# Reading a Nanobody's Grip on CspA, One Step at a Time

The target is CspA, a bacterial cold-shock protein that binds single-stranded nucleic acid. The binder, a nanobody, covers a strand surface rich in exposed aromatic rings, edged by lysines and by a loop carrying two acidic residues. No binding is measured here: the structures and the outcomes alike are a model's predictions.

Target, CspA: MATGTVKWFNDSKGFGFITPDDGSEDLFAHFSAINMNGFKTLKEGEKVSFEVTQGPKGKQASNIQRA

Starting nanobody: QVQLVESGGALVQPGGSLRLSCAASGFTSGYYEERWYRQAPGKEREWVAGMLIFDGEISYEDSVKGRFTISRDDARNTVYLQMNSLKPEDTAVYYCNVLSRREYWGQGTQVTVSS

Co-folded model of the target and the binder:
């Protein structure tokens, strides 16, 4: 379980990036990985928790929740 | 370090076809959206098509739907835009664009549709 801050998220496109607190590179976030009630979206500057998972094109955030 | 190079722009008659290529260098993998934009003389740059390199979702601007097709060759890290049924209003400089952690632009390739 990692934590970070939403760098940006485009609601229309359904994806964006998270800046991890540990200083690692910004991490891809797709709306399908958001595990929250209501609208599956993120806001710039929002604090989140997530898992780092390996996909076919590299690492991505999964199980993204408001922290 | 990341470089995007468009090619394939040409002069073509109305009704013709043209395939544009966007070759990427300086990065090898990851998740991002590859997009095509165009800018006609005296107009603002406008979005034309995009492909999300995650699930392969593709979208097109309404005026090009059914005429333009975006595709990708992962092995060559190259994206194509097949343009059919070209019209004079498609005349523009076409730009390859990648939205990842940062946004990257190519230098553009000129497409001219004129009789």
């Amino acid at each position: 379980m990692a934590t970070g801050t939403v760098k940006w998220f485009n609601d229309s496109k359904g994806f964006g990036f998270i800046t991890p607190d540990d200083g690692s590179e910004d991490l891809f976030a797709h709306f399908s990985a958001i595990n929250m009630n209501g609208f599956k979206t993120l806001k710039e500057g929002e604090k989140v928790s997530f898992e780092v998972t390996q996909g076919p094109k590299g690492k991505q955030a999964s199980n993204i929740q408001r922290a | 370090q990341v470089q995007l190079v468009e090619s394939g722009g040409a002069l073509v008659q109305p009704g013709g076809s043209l395939r544009l290529s966007c070759a990427a260098s300086g990065f090898t993998s990851g998740y991002y959206e590859e997009r095509w934009y165009r800018q006609a003389p005296g107009k603002e740059r406008e979005w034309v098509a995009g492909m999300l390199i995650f699930d392969g979702e593709i979208s097109y601007e309404d005026s090009v739907k059914g005429r333009f097709t975006i595709s990708r060759d992962d092995a060559r890290n190259t994206v194509y835009l097949q343009m059919n049924s070209l019209k004079p209003e498609d005349t523009a400089v076409y730009y390859c664009n990648v939205l990842s952690r940062r946004e990257y632009w190519g230098q553009g390739t000129q497409v001219t549709v004129s009789s």

Both chains are numbered sequentially, so nanobody positions do not follow antibody schemes.

On the target, Trp8, Phe15, Phe17, Phe28 and His30 form the aromatic surface. Lys13 and Lys57 supply positive charge, and Glu25 and Asp26 negative charge. In the starting model, the binder's CDR1 places Tyr31 over Phe28 and the Lys57 loop, and Glu33 in a salt bridge with Lys13. CDR2 sets Leu52 on Phe15, and Phe54 on Phe28 and His30. CDR3 brings Leu99 to Trp8 and Phe15, and Arg101 to Phe17 and the acidic loop.

Each step mutates the parent, the best design so far. A variant becomes the new parent only if it is predicted to bind better.

## Step 1: Phe54→Trp

How does the Phe54→Trp variant fare against the target compared with the parent?

Prediction: It fares far worse, so Phe54 stays. In the parent, this CDR2 ring lies against the target's Phe28 and His30. With Trp the model settles on no reliable pose, so new contacts cannot be read. Perhaps the larger side chain does not fit while its neighbors are unchanged.

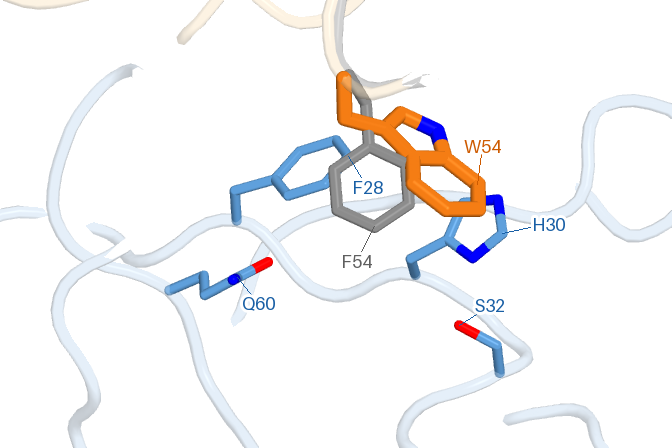
Phe54→Trp laid onto the earlier pose, with the old side chain gray, the new one orange, and the target's Phe28, His30, Ser32 and Gln60 blue. The close-ups each come from a single predicted structure, whose polar contacts are dashed; the discussion ignores those that don't recur across predictions.

## Step 2: Glu33→Trp, Phe54→Trp, Gly56→Asp, Ser100→Phe

Classify the joint effect of Glu33→Trp, Phe54→Trp, Gly56→Asp and Ser100→Phe on binding: increased, decreased or unchanged?

Prediction: Increased. All four mutations enter the parent. Trp33 covers the target's Lys13 and Phe15 but gives up Glu33's salt bridge with Lys13, while the binder's Glu57 gains one. Trp54 covers Phe15 and Phe28, and Phe100 rests on Phe17, which Ser100 only grazed. Position 56 touches nothing steadily before or after. The added aromatic surface probably suits the target's rings, though the mutations' shares cannot be separated.

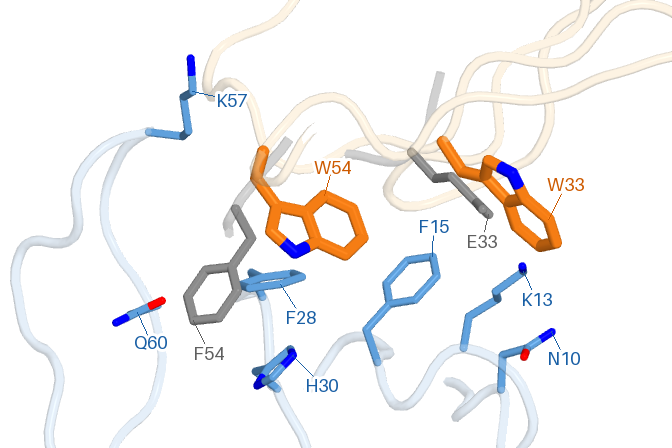
Phe54→Trp and Glu33→Trp beside the target's Asn10, Lys13, Phe15, Phe28, His30, Lys57 and Gln60.

## Step 3: Thr28→Asn, Tyr31→Phe, Trp54→Met, Glu57→Trp

I'm worried that Thr28→Asn, Tyr31→Phe, Trp54→Met and Glu57→Trp together might wreck binding. Should I be?

Prediction: Yes, binding is expected to be far worse, and the parent stands. In it, Thr28 hydrogen-bonds the target's Glu25, Tyr31's side chain hydrogen-bonds the backbone of Lys57 and Gly58, Trp54 covers Phe15 and Phe28, and Glu57 pairs with Lys13. The variant has no dependable pose. Phe lacks Tyr's hydroxyl and Trp lacks Glu's charge, so lost polar contacts may contribute.

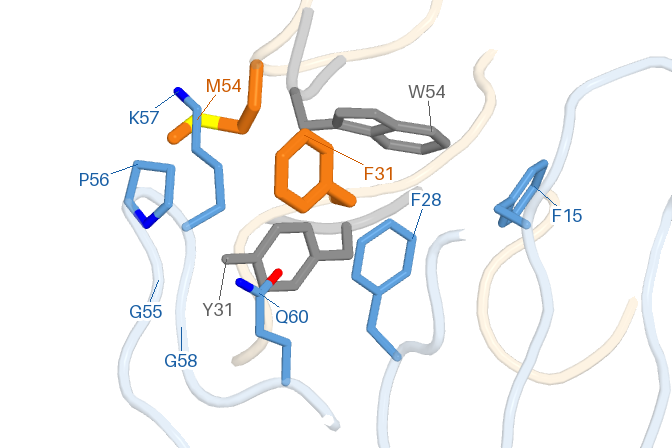
Tyr31→Phe and Trp54→Met laid onto the earlier pose, near the target's Phe15, Phe28, Gly55, Pro56, Lys57, Gly58 and Gln60.

## Step 4: Trp33→Glu, Leu52→Ile, Trp54→Phe, Phe100→Gly

Are Trp33→Glu, Leu52→Ile, Trp54→Phe and Phe100→Gly likely to make the binder stickier toward the target?

Prediction: No, likely less sticky, and none is kept. Glu33 regains a salt bridge with the target's Lys13, but the binder's Glu57 loses its own. Ile52 touches Phe15 as well as Lys13, and Phe54 returns to Phe28 and His30. Gly100 merely brushes Trp8 and Phe17. The loss of aromatic surface may outweigh the contacts regained.

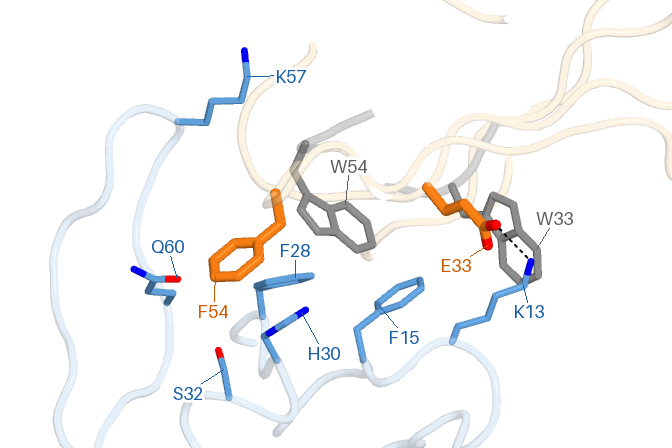
Trp54→Phe and Trp33→Glu with the target's Lys13, Phe15, Phe28, His30, Ser32, Lys57 and Gln60.

## Step 5: Gly30→Gln, Tyr31→Leu, Leu99→Met, Arg101→Leu

Should Gly30→Gln, Tyr31→Leu, Leu99→Met and Arg101→Leu go into the affinity-maturation round?

Prediction: No; together they seem to undermine binding badly, and the parent is unchanged. There, Gly30 shares a backbone hydrogen bond with the target's Lys57, Tyr31 covers Phe28 and Lys57, and Leu99 meets Trp8. Arg101 pairs with Glu25 and also reaches Asp26. The variant yields no trustworthy pose. Leu at 31 and 101 cannot supply side-chain hydrogen bonds, a plausible part of the trouble.

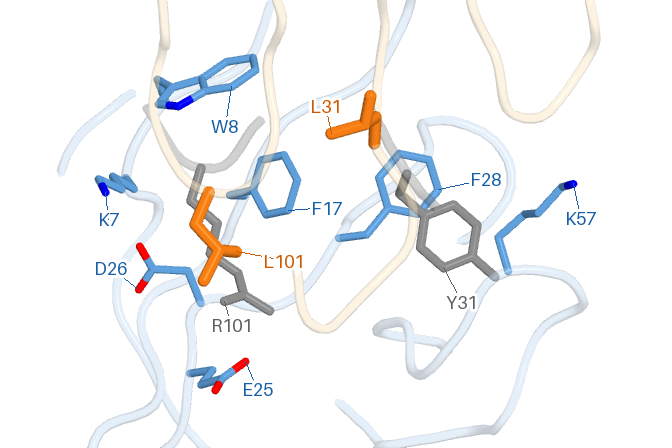
Arg101→Leu and Tyr31→Leu laid onto the earlier pose, with the target's Lys7, Trp8, Phe17, Glu25, Asp26, Phe28 and Lys57.

## Step 6: Trp33→Glu, Trp54→Phe, Asp56→Gly, Phe100→Leu

How does the variant with Trp33→Glu, Trp54→Phe, Asp56→Gly and Phe100→Leu fare against the target compared with the parent?

Prediction: It fares far worse, and the parent holds. Glu33 pairs with the target's Lys13 and still touches Phe15, while Phe54 sits on Phe28 and His30. Leu100 only skims Trp8 and Phe17, and the binder's Glu57 loses its salt bridge with Lys13. Position 56 has no steady contact either way. As an inference, Leu offers no aromatic ring to match Phe17.

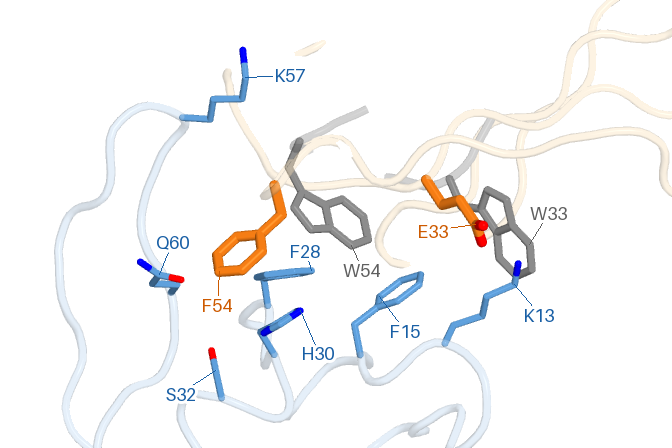
Trp54→Phe and Trp33→Glu among the target's Lys13, Phe15, Phe28, His30, Ser32, Lys57 and Gln60.

## Step 7: Trp33→Glu, Leu52→Lys, Trp54→Phe, Phe100→Ser

Classify the effect of Trp33→Glu, Leu52→Lys, Trp54→Phe and Phe100→Ser on binding: increased, decreased or unchanged?

Prediction: Decreased, by a large margin, so all four are dropped. The parent's Leu52 lies against the target's Lys13, Trp33 covers Lys13 and Phe15, Trp54 covers Phe15 and Phe28, and Phe100 covers Phe17. No pose of the variant can be relied on. Lys52 would bring positive charge toward Lys13, a likely source of repulsion, but the other mutations may matter too.

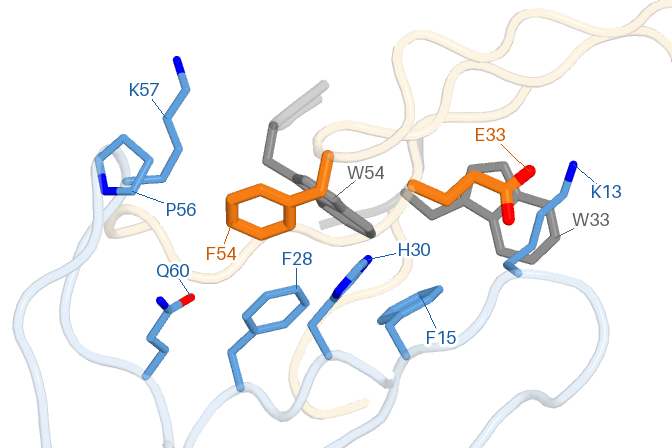
Trp54→Phe and Trp33→Glu laid onto the earlier pose, near the target's Lys13, Phe15, Phe28, His30, Pro56, Lys57 and Gln60.

## Step 8: Gly30→Ile, Tyr31→Phe, Ser59→Asp, Leu99→Ile

I'm worried that Gly30→Ile, Tyr31→Phe, Ser59→Asp and Leu99→Ile might wreck binding. Should I be?

Prediction: Yes, binding is modelled as far worse, and the parent remains. Its Gly30 and Tyr31 hold the target's Lys57 loop, Leu99 touches Trp8, and Ser59 makes only slight contact with Lys13. The variant's pose is too uncertain to interpret. Losing Tyr31's hydroxyl would remove its hydrogen bonds to that loop, one possible reason among four mutations.

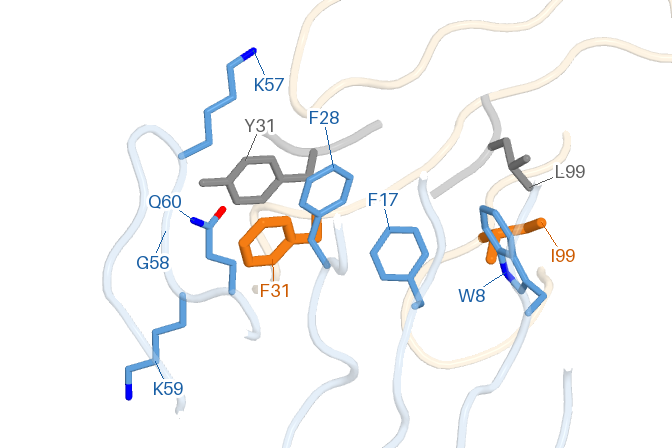
Tyr31→Phe and Leu99→Ile with the target's Trp8, Phe17, Phe28, Lys57, Gly58, Lys59 and Gln60.

## Step 9: Arg101→Asn

Is Arg101→Asn likely to make the binder stickier toward the target?

Prediction: Yes, likely stickier, and Asn101 joins the parent. This CDR3 residue keeps its backbone hydrogen bonds to the target's Lys7 and Trp8 and its contact with Phe17 and Asp26. Arg's salt bridge with Glu25 disappears, while Asn hydrogen-bonds Asp26. The contacts alone do not explain the gain; a compact polar side chain may simply suit this spot better than a long charged one.

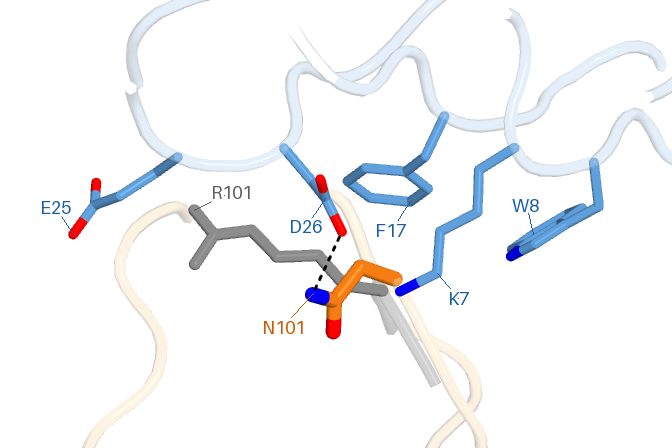
Arg101→Asn beside the target's Lys7, Trp8, Phe17, Glu25 and Asp26.

## Step 10: Ser29→Ile, Gly30→Val, Leu99→Gly, Phe100→Ser

Should Ser29→Ile, Gly30→Val, Leu99→Gly and Phe100→Ser go into the affinity-maturation round?

Prediction: No; they seem to undermine binding severely, and the parent is kept. There, Ser29 grazes the target's Lys57 and Gly58, Gly30 bonds Lys57 through its backbone, Leu99 touches Trp8, and Phe100 covers Phe17. The model gives no firm pose for the variant. Gly99 and Ser100 strip away nonpolar bulk facing aromatic residues, which probably hurts.

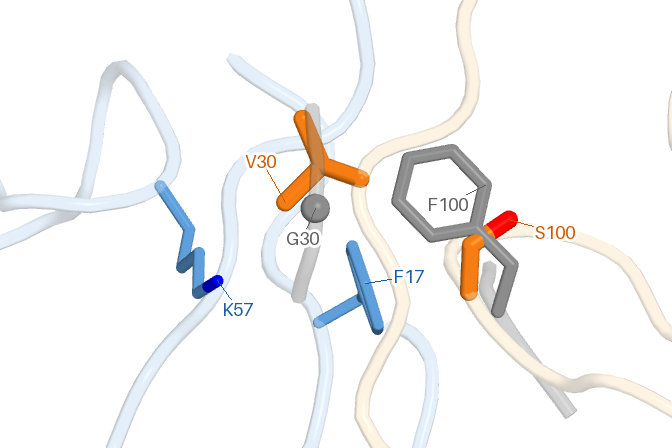
Phe100→Ser and Gly30→Val laid onto the earlier pose, with the target's Phe17 and Lys57.

## Step 11: Gly30→Asp, Leu52→Pro, Glu57→Lys, Arg102→Pro

How does the variant with Gly30→Asp, Leu52→Pro, Glu57→Lys and Arg102→Pro fare compared with the parent?

Prediction: It fares far worse, and nothing is carried forward. The parent's Glu57 forms a salt bridge with the target's Lys13, which Leu52 also touches. Gly30 bonds Lys57, and Arg102 makes marginal contact with Trp8. The variant's pose is unreliable. Glu57→Lys turns an attraction to Lys13 into a likely repulsion, though its share of the loss is unknown.

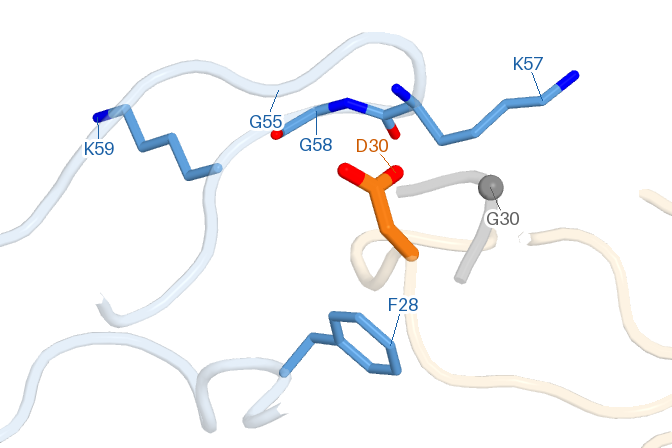
Gly30→Asp laid onto the earlier pose, near the target's Phe28, Gly55, Lys57, Gly58 and Lys59.

## Step 12: Phe100→Gly

Classify the effect of Phe100→Gly on binding: increased, decreased or unchanged?

Prediction: Decreased, and by a lot, so Phe100 stays. Phe100, in CDR3, covers the target's Phe17; Gly100 just brushes Phe17 and Trp8. Elsewhere on the binder, Tyr31 gains a hydrogen bond to Gln60 but leaves Gly55, and Thr28 leaves Glu25. With only one mutation made, the loss traces to position 100, most simply to the missing aromatic ring.

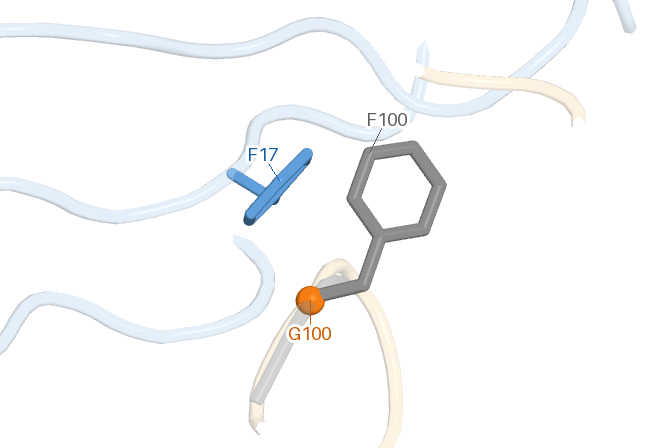
Phe100→Gly at the target's Phe17.

## Step 13: Ser29→Asp, Tyr31→Phe, Leu52→Phe, Phe100→Tyr

I'm worried that Ser29→Asp, Tyr31→Phe, Leu52→Phe and Phe100→Tyr might wreck binding. Should I be?

Prediction: Yes, binding is expected to be far worse, and the parent stays as it is. Its Tyr31 spans the target's Phe28, Gln60 and the Lys57 loop, Leu52 touches Lys13, Phe100 covers Phe17, and Ser29 skims Lys57 and Gly58. The variant gives no pose worth reading. Tyr100 keeps an aromatic ring, so the loss may lie partly in Tyr31's missing hydroxyl.

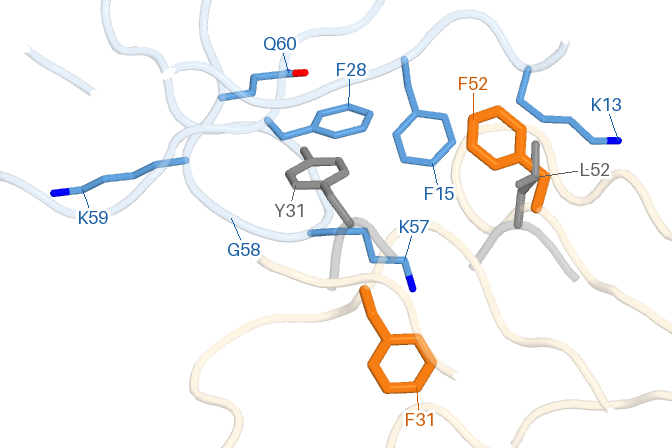
Tyr31→Phe and Leu52→Phe laid onto the earlier pose, with the target's Lys13, Phe15, Phe28, Lys57, Gly58, Lys59 and Gln60.

## Step 14: Gly30→Ser

Is Gly30→Ser likely to make the binder stickier toward the target?

Prediction: No, stickiness is likely about the same, and the parent keeps Gly30. Ser30 preserves the backbone hydrogen bond with the target's Lys57 and adds contact with it. The binder's Tyr31 gains a hydrogen bond to Gln60 but loses the one to Gly58's backbone. Ser is small, which may be why this CDR1 site tolerates it.

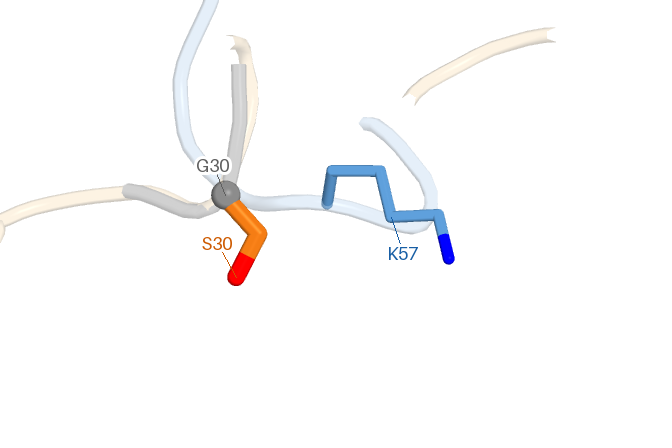
Gly30→Ser beside the target's Lys57.

## Step 15: Leu52→Phe

Should Leu52→Phe go into the affinity-maturation round?

Prediction: No; it seems to undermine binding, and Leu52 remains. Leu52, in CDR2, touches the target's Lys13, whereas Phe52 touches Lys13, Phe15, Phe28 and His30. Yet the binder's Tyr31 loses Gly55, Gln60 and its hydrogen bond to Gly58's backbone. The bulkier ring may gain its own contacts at Tyr31's expense.

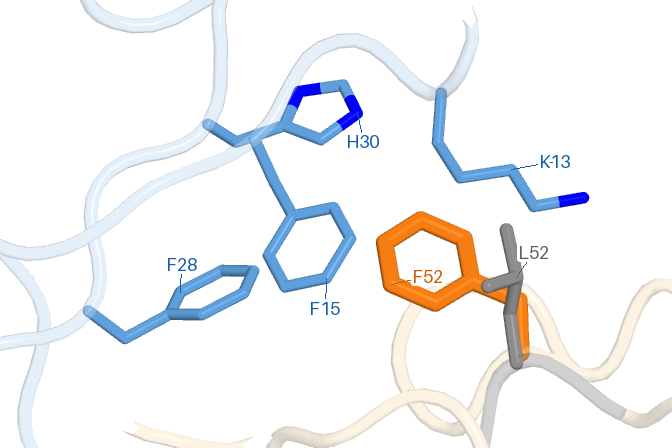
Leu52→Phe among the target's Lys13, Phe15, Phe28 and His30.

## Step 16: Leu99→Phe

How does the Leu99→Phe variant fare against the target compared with the parent?

Prediction: It fares far worse, and Leu99 is retained. In the parent, this CDR3 side chain rests on the target's Trp8. The variant's pose cannot be trusted, so no replacement contacts can be described. Phe is larger than Leu and may be too big for the space.

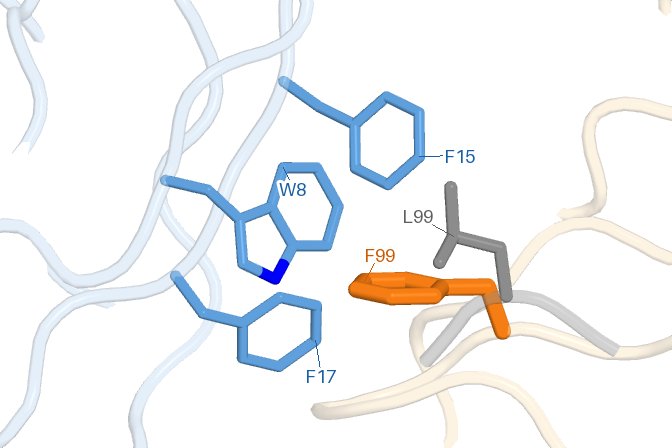
Leu99→Phe laid onto the earlier pose, near the target's Trp8, Phe15 and Phe17.

## Step 17: Ser29→Thr, Trp33→Glu, Phe100→Gly, Asn101→Arg

Classify the effect of Ser29→Thr, Trp33→Glu, Phe100→Gly and Asn101→Arg on binding: increased, decreased or unchanged?

Prediction: Decreased, again by a wide margin, and the parent is untouched. Glu33 pairs with the target's Lys13 but no longer covers Phe15. Gly100 leaves Phe17, and Arg101 only grazes Lys7, Trp8 and Asp26, without Asn101's hydrogen bonds. Thr29 makes slight contact with Glu25. Losing two aromatic side chains at once is a likely cost.

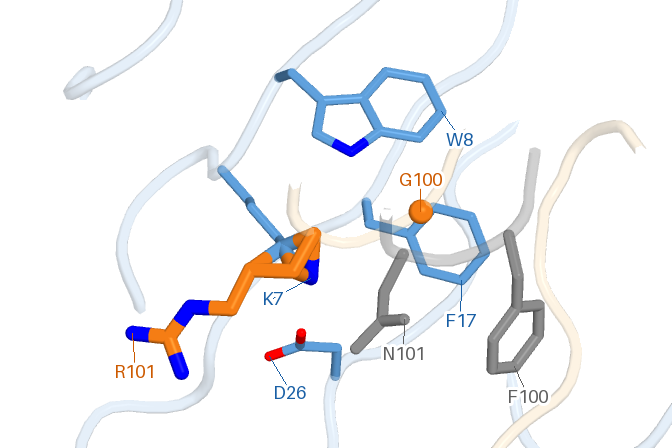
Asn101→Arg and Phe100→Gly with the target's Lys7, Trp8, Phe17 and Asp26.

## Step 18: Tyr31→Ile

I'm worried that Tyr31→Ile might wreck binding. Should I be?

Prediction: Yes, binding is modelled as far worse, and Tyr31 stays. In the parent, Tyr31 covers the target's Phe28, Gly55, Lys57, Gly58 and Gln60, and its side chain hydrogen-bonds the backbone of Lys57 and Gly58. No secure pose emerges with Ile, which has neither an aromatic ring nor a hydroxyl; that double loss probably explains the drop.

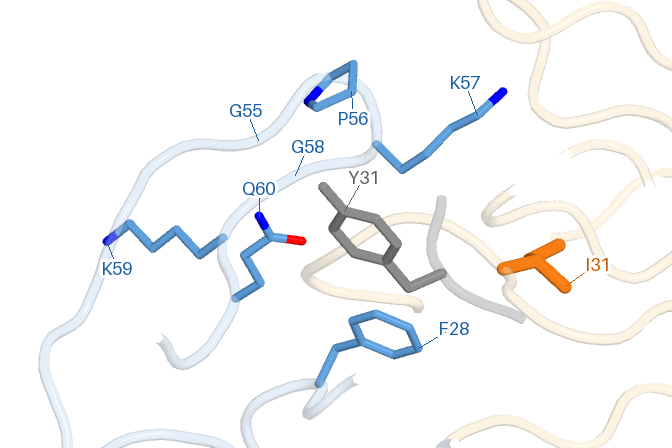
Tyr31→Ile near the target's Phe28, Gly55, Pro56, Lys57, Gly58, Lys59 and Gln60.

## Step 19: Trp33→Glu, Trp54→Tyr, Phe100→Gly, Asn101→Pro

Are Trp33→Glu, Trp54→Tyr, Phe100→Gly and Asn101→Pro likely to make the binder stickier toward the target?

Prediction: No, likely less sticky, and the parent is kept. Glu33 pairs with the target's Lys13, but the binder's Glu57 no longer does. Tyr54 lies on Phe28 and His30, and Gly100 barely reaches Phe17. Pro101 still touches Phe17 and Asp26 but loses the hydrogen bonds to Lys7 and Asp26. Its side chain cannot hydrogen-bond, which may add to the loss.

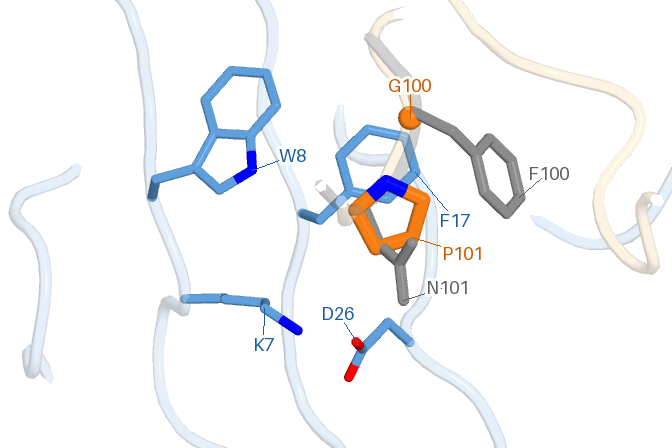
Asn101→Pro and Phe100→Gly beside the target's Lys7, Trp8, Phe17 and Asp26.

## What this target wants from a binder

The best design is the parent from step 9, carrying Trp33, Trp54, Asp56, Phe100 and Asn101. It is predicted to bind far better than the starting nanobody.

Final nanobody: QVQLVESGGALVQPGGSLRLSCAASGFTSGYYWERWYRQAPGKEREWVAGMLIWDDEISYEDSVKGRFTISRDDARNTVYLQMNSLKPEDTAVYYCNVLFNREYWGQGTQVTVSS

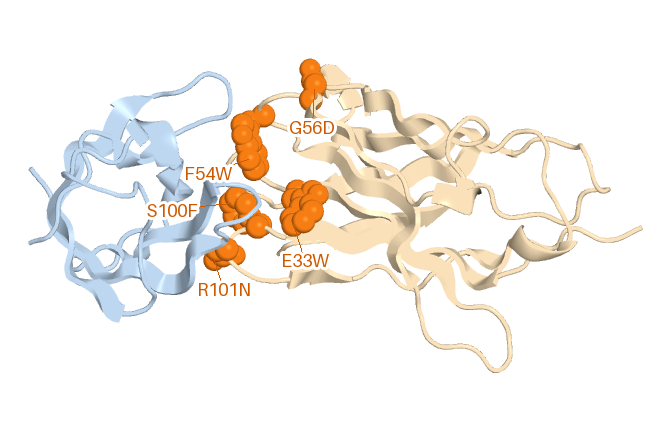
The whole final complex, with the target pale blue, the binder pale orange, and side chains that differ from the start as orange spheres.

The predictions favor aromatic side chains over the target's aromatic surface. Position 100 wants Phe: Gly alone is costly, and Ser, Leu and Tyr appear only in losing combinations. Position 31 wants Tyr, which joins a ring to a hydrogen-bonding hydroxyl; Ile alone fails, and Phe and Leu fail in company. Trp33 and Trp54 belong to a winning set, but their separate worth is unproven, and Trp54 alone fails in the starting design.

Leu suits positions 52 and 99. Phe is worse at either, even though at 52 it touches more of the target. Position 101 favors Asn over Arg, and position 30 accepts Gly or Ser, while larger residues there occur only in failed combinations. Glu57 is worth keeping opposite the target's Lys13, though its replacements were never tried alone. Asp56 has no steady contact, so its role stays open.

What to avoid, on these predictions, is trading aromatic cover for a salt bridge: each return to Glu33 comes within a losing set, even where it pairs with Lys13. Positive charge near Lys13 also looks risky. Nor does a longer list of contacts guarantee a better binder, as Leu52→Phe shows.